The target is an ABM domain-containing protein from Verrucomicrobiota. The site in question combines a β-strand with the helices lying beside it, and the binder is a 77-residue miniprotein. All structures and outcomes here come from a computational model, so they are plausible predictions that no measurement has verified.

Target sequence: MTTAKPVIVHAGLRVKDGAADEFIKLASSVVEETRKEPGCVRYQLLQDVFDRQTFYFFEEYADENAYQEHRTKPYMTAFRPERERLLDKYLGVRIMSERFIS

Starting binder sequence: MKILDLEKTFDSFDDMFDFLYSLYREVSKDADDRYFDIENISDDEYELYFSTNDSIKLSAKIYKRDGKFRARIERVK

Predicted structure:
Amino acid sequence: MTTAKPVIVHAGLRVKDGAADEFIKLASSVVEETRKEPGCVRYQLLQDVFDRQTFYFFEEYADENAYQEHRTKPYMTAFRPERERLLDKYLGVRIMSERFIS
Amino acid sequence: MKILDLEKTFDSFDDMFDFLYSLYREVSKDADDRYFDIENISDDEYELYFSTNDSIKLSAKIYKRDGKFRARIERVK
Repeated sequence: MTTAKPVIVHAGLRVKDGAADEFIKLASSVVEETRKEPGCVRYQLLQDVFDRQTFYFFEEYADENAYQEHRTKPYMTAFRPERERLLDKYLGVRIMSERFIS
Repeated sequence: MKILDLEKTFDSFDDMFDFLYSLYREVSKDADDRYFDIENISDDEYELYFSTNDSIKLSAKIYKRDGKFRARIERVK
């Protein structure tokens, strides 16, 4: 095993008209659970200040295994169909490596 | 020059993401720098861009229709 490399994830989505409050409640539960994961460095739900239906997740995991463990958590499996129900469209997902590791 | 050219349909964005990211991880397992990006282009269109080291490129054009995602996936050298 070489040096661990953090995994940084930026994801964006737009929810249906009128769905923002319900989405915030559902996603906030996921944020709480994800922040308890030992491998989770950061997990933030962000809302666009102008388009109130637009949300971003800013995520960081200690390494790839930590990210994969997150994706298989029961609360993530439960969240996905609810997210699909509220979703207008995905804006994208970008996965990156940090460039400066001491 | 294409070394992979396939089309797949996925029932959800997450199923599509899992497939594409798994493929990306396989082709990039020895790379120091990795970049994976699915971007929304328009209401029903997405594009996948990623590169590893200079030798391998993977891309996909993705269309959403009836709640499903159809991806045309290409790997070039």

The target's strand runs from Lys89 to Ser97, with Arg99 in the loop beyond, while its helices present Glu64, Tyr67, Gln68, Arg71, Arg80 and Arg83. The binder pairs its second strand with the target's strand and lays its first helix across the helical surface. Each variant is built on and compared with the template, the best design up to that point. Substituted residues are always the binder's.

The first variant has tryptophan in place of Phe13 and arginine in place of Glu39, and predicted affinity increases. In the first helix, Trp13 keeps the contact with target Tyr90 but loses Val93, while the binder's Phe17 gains target Tyr67. On the pairing strand, Arg39 trades a salt bridge to target Arg94 for an encounter between like charges. That looks unfavorable, so the larger ring may be responsible, though neither substitution is tested alone. This becomes the template.

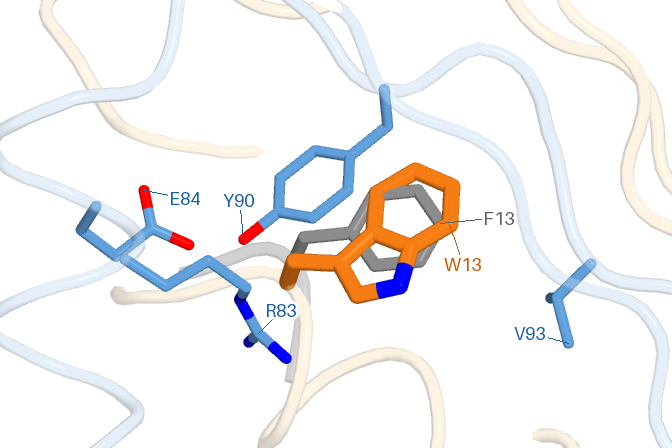
Tryptophan in place of Phe13 near target Tyr90 and Val93, with the old side chain gray, the new one orange and target residues blue. Here and below, any dashes link polar atoms that lie close in one sampled model; the description keeps to bonds found in a majority of the models.

Next come histidine in place of Phe17, leucine in place of Phe36, isoleucine in place of Phe50 and tryptophan in place of Phe69. The variant ranks better. His17 gives up contact with target Val93 and Ile95, but stays against Arg71 and hydrogen-bonds to Tyr67, so a polar ring may suit this partly polar spot. Leu36 preserves the backbone pairing and side-chain contact with target Ile95, Trp69 still meets target Tyr90, and position 50 stays off the interface. The credit cannot be divided, and all four are carried forward.

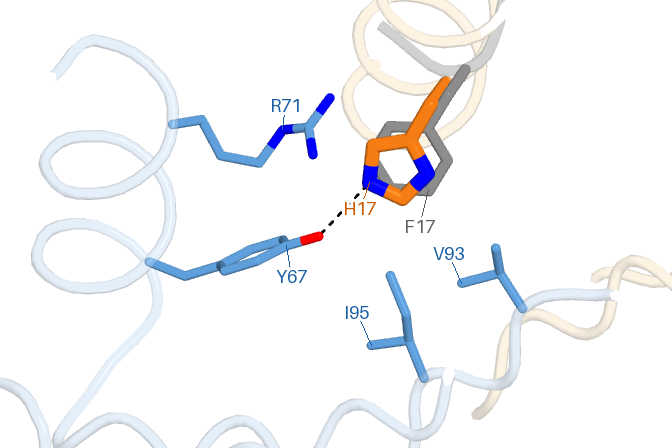
Histidine in place of Phe17, with target Tyr67, Arg71, Val93 and Ile95.

With tyrosine in place of Asp14 and glutamate in place of Asp33, predicted affinity falls sharply. Asp14, in the first helix, forms salt bridges with target Arg71, Arg80 and Arg83, whereas tyrosine merely rests against Arg80. The binder's His17 also loses its hold on target Tyr67 and Arg71. Since Glu33 keeps the loop's salt bridge to target Arg99, the uncompensated arginine cluster is the likelier cause, and the template stays.

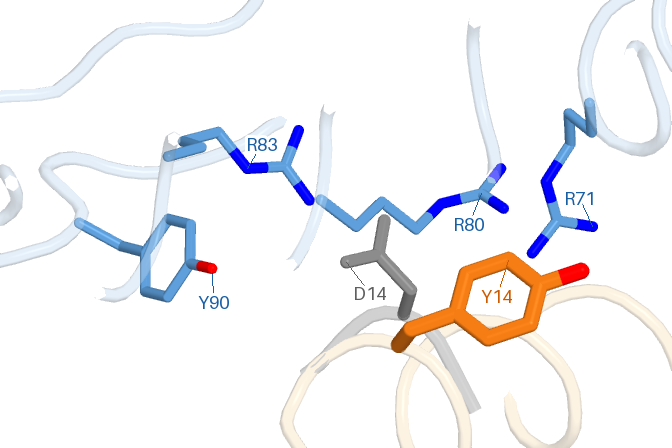
Tyrosine in place of Asp14, with target Arg71, Arg80 and Arg83.

Glutamine in place of Arg25, further along that helix, is predicted to be tolerated. The salt bridge to target Glu64 gives way to hydrogen bonds with Glu64 and Gln68, apparently an even exchange. With nothing gained, the template keeps arginine.

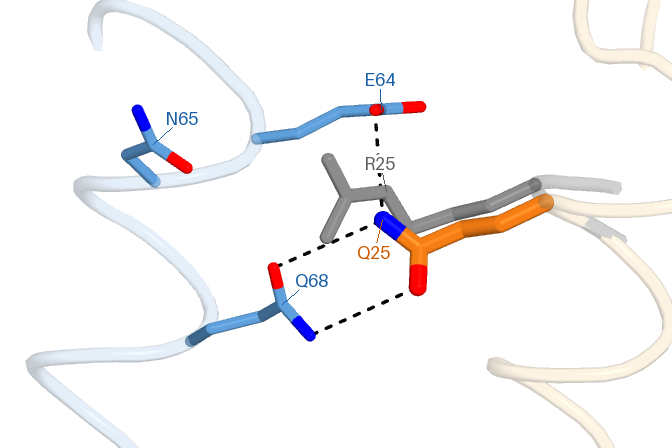
Glutamine in place of Arg25, with target Glu64, Asn65 and Gln68.

A variant with threonine in place of Asn40 and serine in place of Tyr46 ranks worse. Asn40 anchors one end of the strand pairing, bonding to target Lys89 and to the backbone of Leu91. Threonine loses those bonds, although it touches Tyr90 and Leu91 and bonds to the Tyr90 backbone. On the binder's third strand, Tyr46 lies against target Tyr90 and bonds to its backbone, and serine is too short for either role. Neither substitution is kept.

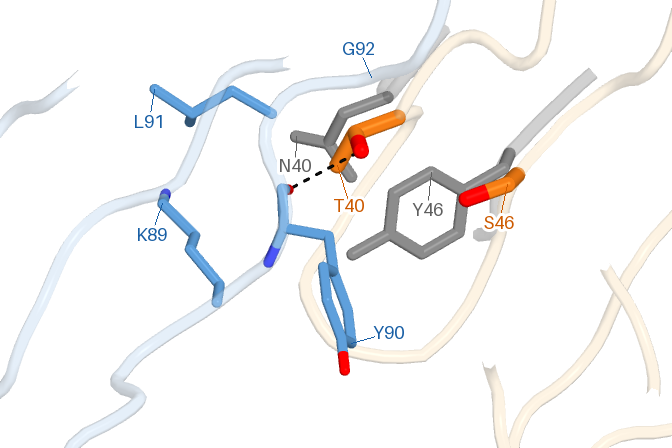
Threonine in place of Asn40 and serine in place of Tyr46, with target Lys89, Tyr90 and Leu91.

Predicted affinity decreases with glutamate in place of both Tyr24 and Asn40. The helix loses the contact Tyr24 makes with target Ile95. Glu40 gains a salt bridge to target Lys89 but lets go of Leu91, backbone bond included. An exposed ion pair seems poor compensation for lost strand pairing and nonpolar contact, and the variant is dropped.

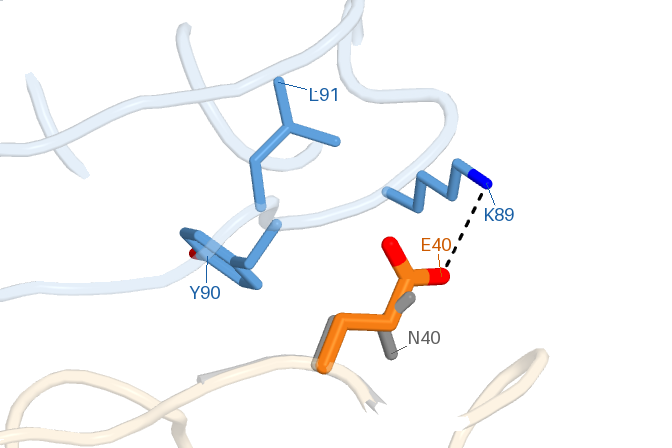
Glutamate in place of Asn40, with target Lys89, Tyr90 and Leu91.

Lysine in place of Leu36 is, on its own, predicted to be severely damaging. The backbone bond and side-chain contact with target Ile95 both persist, although the binder's Trp13 and Asp32 lose contacts with target Val93 and Ser97. The probable cost is that of putting a charge in a hydrophobic environment, where it must shed water without a partner. Leucine stays.

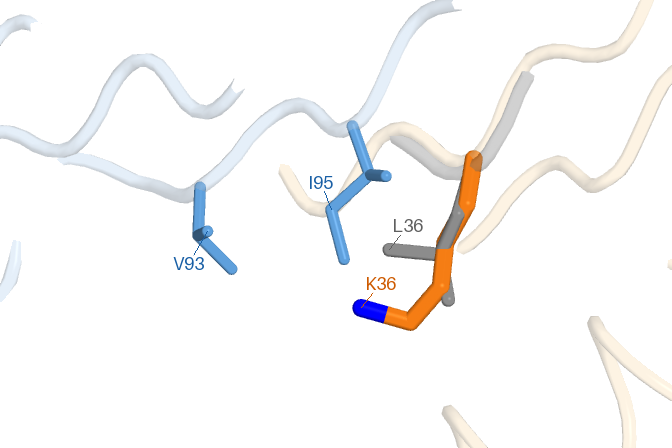
Lysine in place of Leu36, with target Val93 and Ile95.

The next variant carries alanine in place of both Leu36 and Tyr46, valine in place of Arg39 and serine in place of Asp54, and it ranks worse. Ala36 keeps its backbone bond, but its side chain no longer reaches target Ile95. Ala46 abandons target Tyr90, and the binder's Asn40 loses its bonds to target Lys89 and Leu91. Positions 39 and 54 have little or no contact to lose, so the two alanines are the likelier cause. The template is unchanged.

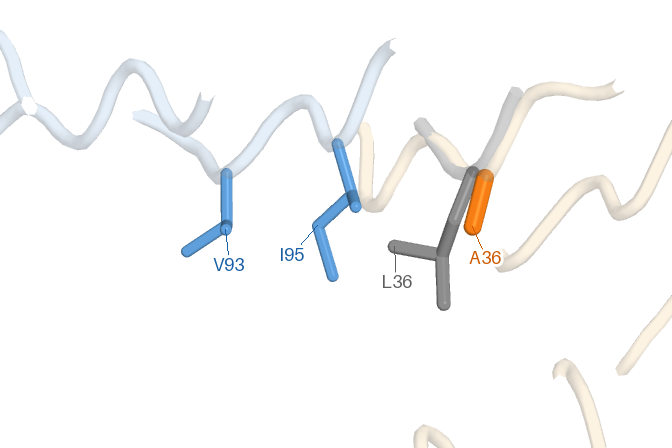
Alanine in place of Leu36, with target Val93 and Ile95.

When glutamine stands in place of Asp14, predicted affinity falls. The amide still hydrogen-bonds to target Arg80 and Arg83, but the salt bridges are gone, and the binder's His17 switches its hydrogen bond from target Tyr67 to Arg71. Neutral hydrogen bonding appears insufficient for so positive a patch, and aspartate is retained.

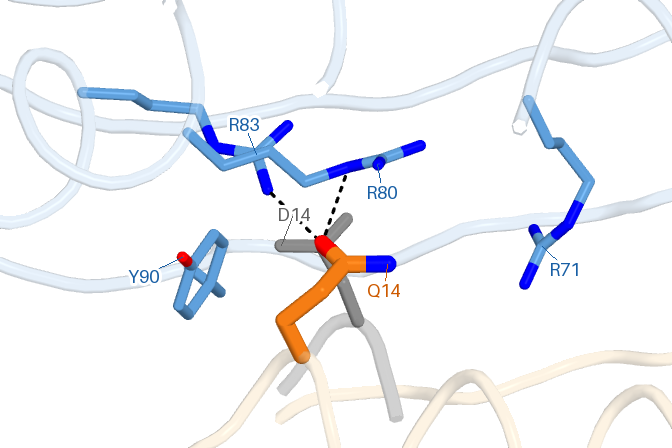
Glutamine in place of Asp14, with target Arg71, Arg80 and Arg83.

Combining glutamate in place of Asp18, phenylalanine in place of both Arg25 and Tyr35, and glutamine in place of Leu36 gives a variant that ranks far worse. Glu18 keeps the salt bridge to target Arg71, but the binder's Asp14 loses its own. Phe25 touches target Glu64 without pairing with its charge, and Phe35 stays on target Met96 while adding Arg94. Gln36 sets a polar group against target Ile95, echoing the lysine result, though the blame cannot be assigned. None is adopted.

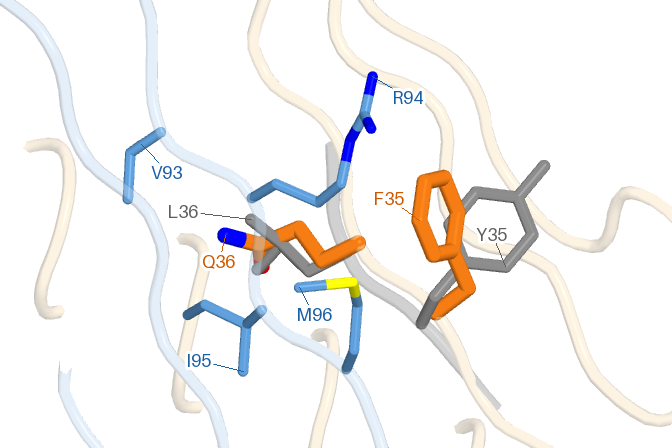
Glutamine in place of Leu36 and phenylalanine in place of Tyr35, with target Arg94, Ile95 and Met96.

Serine in place of Tyr46, now alone, is predicted to be damaging. Both the ring contact and the hydrogen bond to target Tyr90 disappear, as does the bond from the binder's Asn40 to target Lys89. A salt bridge from the binder's Asp43 to Lys89 evidently does not make up for them. Tyr46 therefore matters in its own right, and it stays.

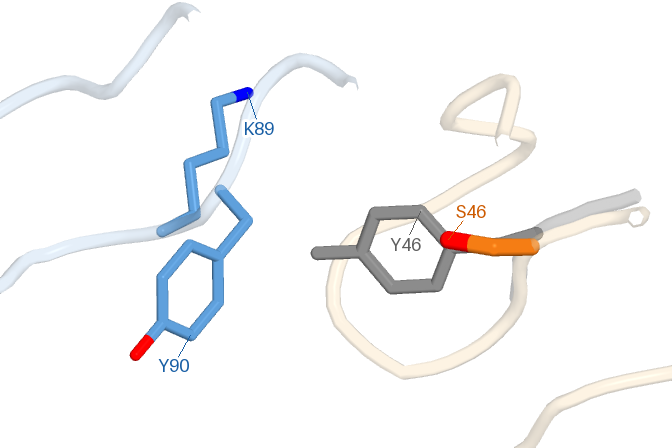
Serine in place of Tyr46, with target Lys89 and Tyr90.

With glutamate in place of Asp14, predicted affinity decreases. The salt bridges to target Arg71, Arg80 and Arg83 all survive, so charge does not explain the result. The longer, more flexible side chain may fit less well, a possibility hinted at by the binder's neighboring Trp13 slipping off target Val93. The template keeps aspartate.

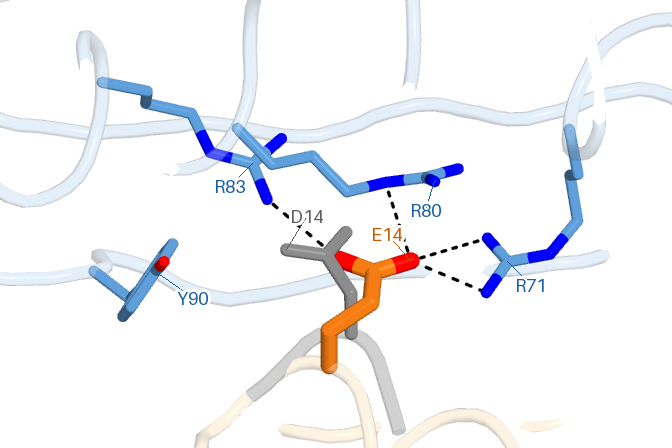
Glutamate in place of Asp14, with target Arg71, Arg80 and Arg83.

Glutamine in place of Asp33 leaves predicted affinity about level. This loop residue still lies against target Arg99, with a hydrogen bond replacing the salt bridge, while the binder's Asp32 loses its bond to target Ser97. The charge seems dispensable here, but the substitution brings no benefit and is not kept.

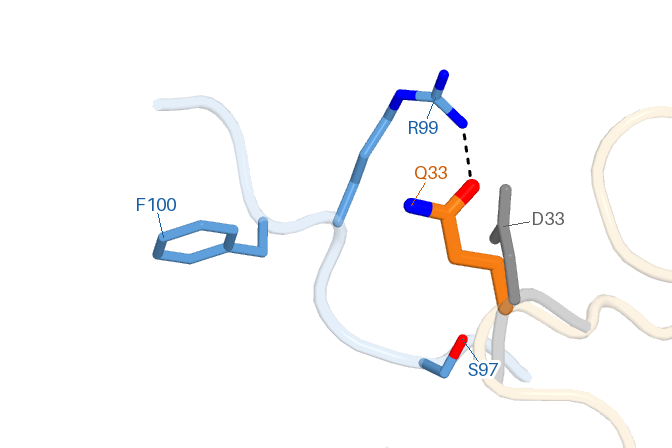
Glutamine in place of Asp33, with target Ser97 and Arg99.

A variant with methionine in place of Leu36, glutamate in place of Asp37, and tyrosine in place of both Asn53 and Arg75 ranks about the same. Met36 maintains the pairing and contact with target Ile95, consistent with a need for hydrophobic bulk. Glu37 retains the salt bridge to target Arg94. In the loops, Tyr53 only grazes target Arg99 and Tyr75 is away from the interface. The template stands.

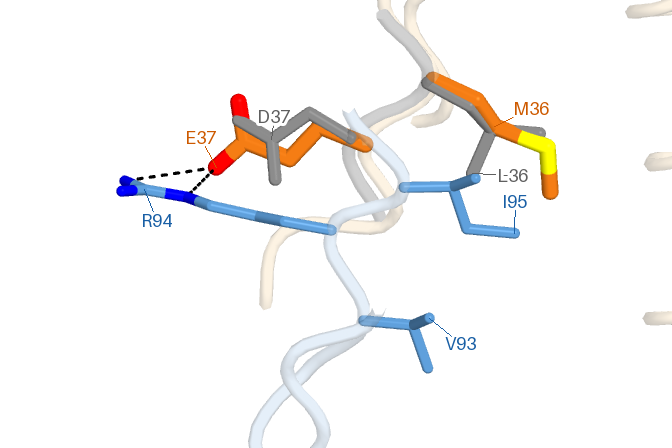
Methionine in place of Leu36 and glutamate in place of Asp37, with target Val93, Arg94 and Ile95.

With lysine in place of Arg34, near the start of the pairing strand, predicted affinity rises. Lysine keeps the salt bridge to target Glu64 but loses the backbone bonds to Ser97, so its own contacts do not account for the gain. The binder's helix may settle more favorably: His17, Asp18 and Tyr21 gain contact with target Val93, Arg71 and Glu64, respectively, though Trp13 and Tyr24 lose Val93 and Ile95. This is the new template.

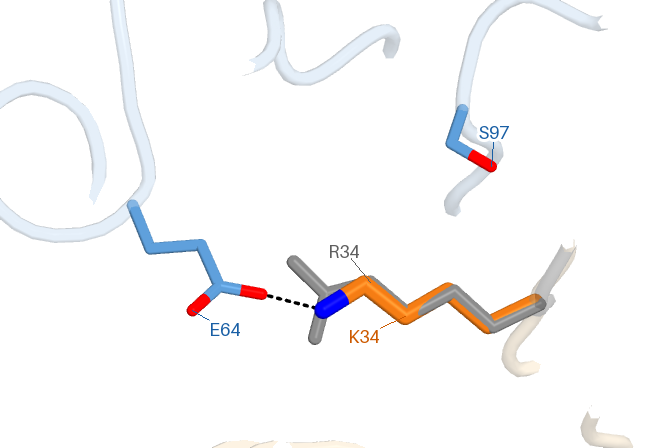
Lysine in place of Arg34, with target Glu64 and Ser97.

Glutamate in place of Ser22 and alanine in place of Lys57 are together predicted to be tolerated. Glu22, on the helix, turns a glancing contact with target Gln68 into a hydrogen bond, while position 57 touches the target in neither form. A peripheral bond competing with water probably adds little, and the pair is not carried forward.

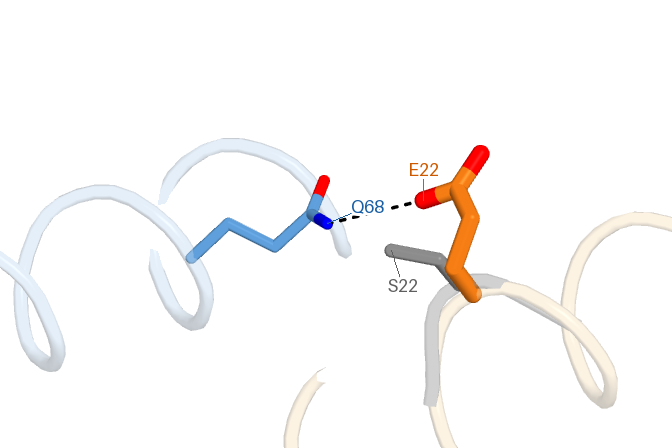
Glutamate in place of Ser22, with target Gln68.

Glutamate in place of Ser22 returns alongside tyrosine in place of Arg25, phenylalanine in place of Tyr35 and glutamine in place of Tyr46, and predicted affinity falls steeply. Glu22 now pairs with target Arg71, which the binder's Asp14 and His17 both lose. Tyr25 touches target Glu64 but forfeits the salt bridge and the bonds to Asn65 and Gln68. Phe35 remains on target Met96, while Gln46 scarcely reaches target Tyr90. Several anchors seem to weaken at once, and the variant is discarded.

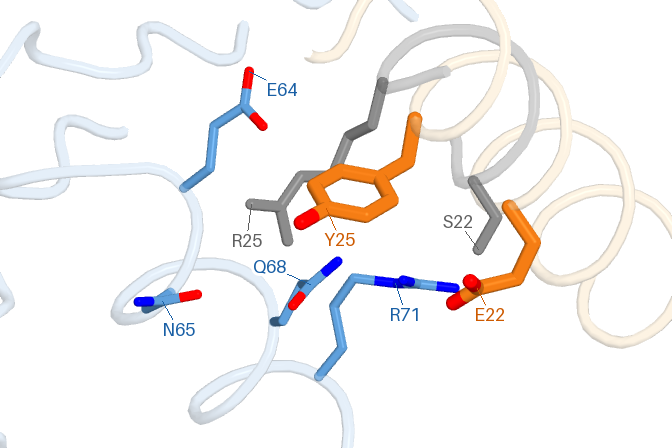
Tyrosine in place of Arg25 and glutamate in place of Ser22, with target Glu64, Asn65, Gln68 and Arg71.

Glutamate in place of Asp37, by itself, makes no appreciable difference to predicted affinity. It lies against target Arg94 without the salt bridge that aspartate forms, suggesting that this ion pair contributes little. The template keeps aspartate.

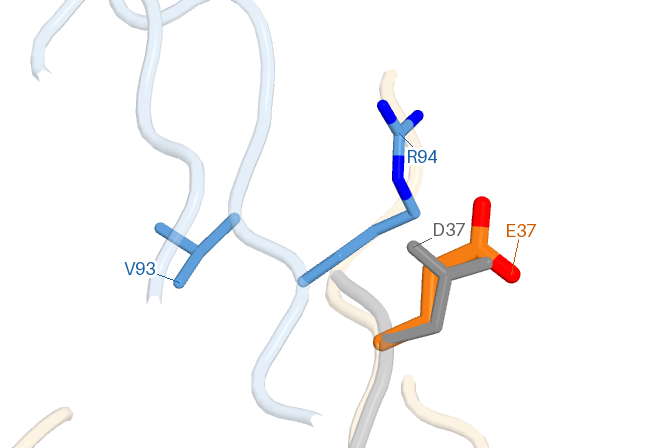
Glutamate in place of Asp37, with target Val93 and Arg94.

The best design overall is thus the template that acquired Lys34, which also carries Trp13, His17, Leu36, Arg39, Ile50 and Trp69. It ranks far better than the starting binder, and its interface is predicted with confidence.

Final binder sequence: MKILDLEKTFDSWDDMHDFLYSLYREVSKDADDKYLDIRNISDDEYELYISTNDSIKLSAKIYKRDGKWRARIERVK

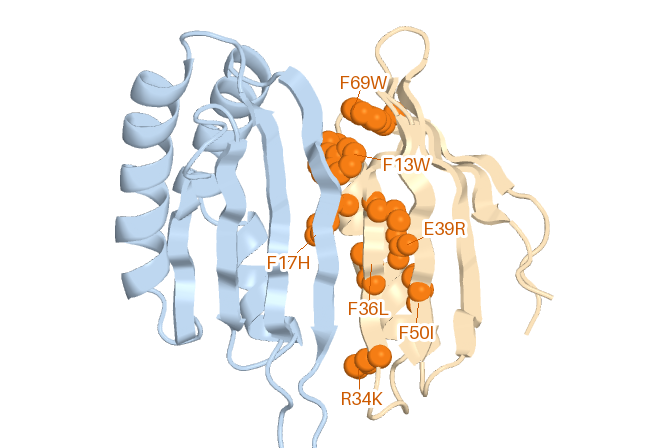
The whole final complex, with the target pale blue, the binder pale orange and side chains that differ from the start as orange spheres.

For this target, the predictions favor a binder strand that pairs through positions 36, 38 and 40 with target Ile95, Val93 and Leu91. Position 36 is best served by a sizeable hydrophobic side chain, such as leucine or methionine, and both replacements of Asn40 occur in variants that rank worse. Target Tyr90 is met by aromatic residues: tyrosine at 46, plus tryptophans at 13 and 69, whose individual contributions remain untested.

On the helical side, the model favors aspartate specifically at binder position 14, facing target Arg71, Arg80 and Arg83, with His17, Asp18 and Tyr21 continuing the interface along the helix. Near target Glu64, it prefers lysine to arginine at 34 and accepts arginine or glutamine at 25. Positions 33 and 37 tolerate conservative changes.

The predictions argue against neutralizing or lengthening Asp14, shrinking Tyr46, or placing a charge at 36. Polar or very small residues at 36 and aromatic rings at 25 also look unpromising, although that evidence comes only from combined substitutions.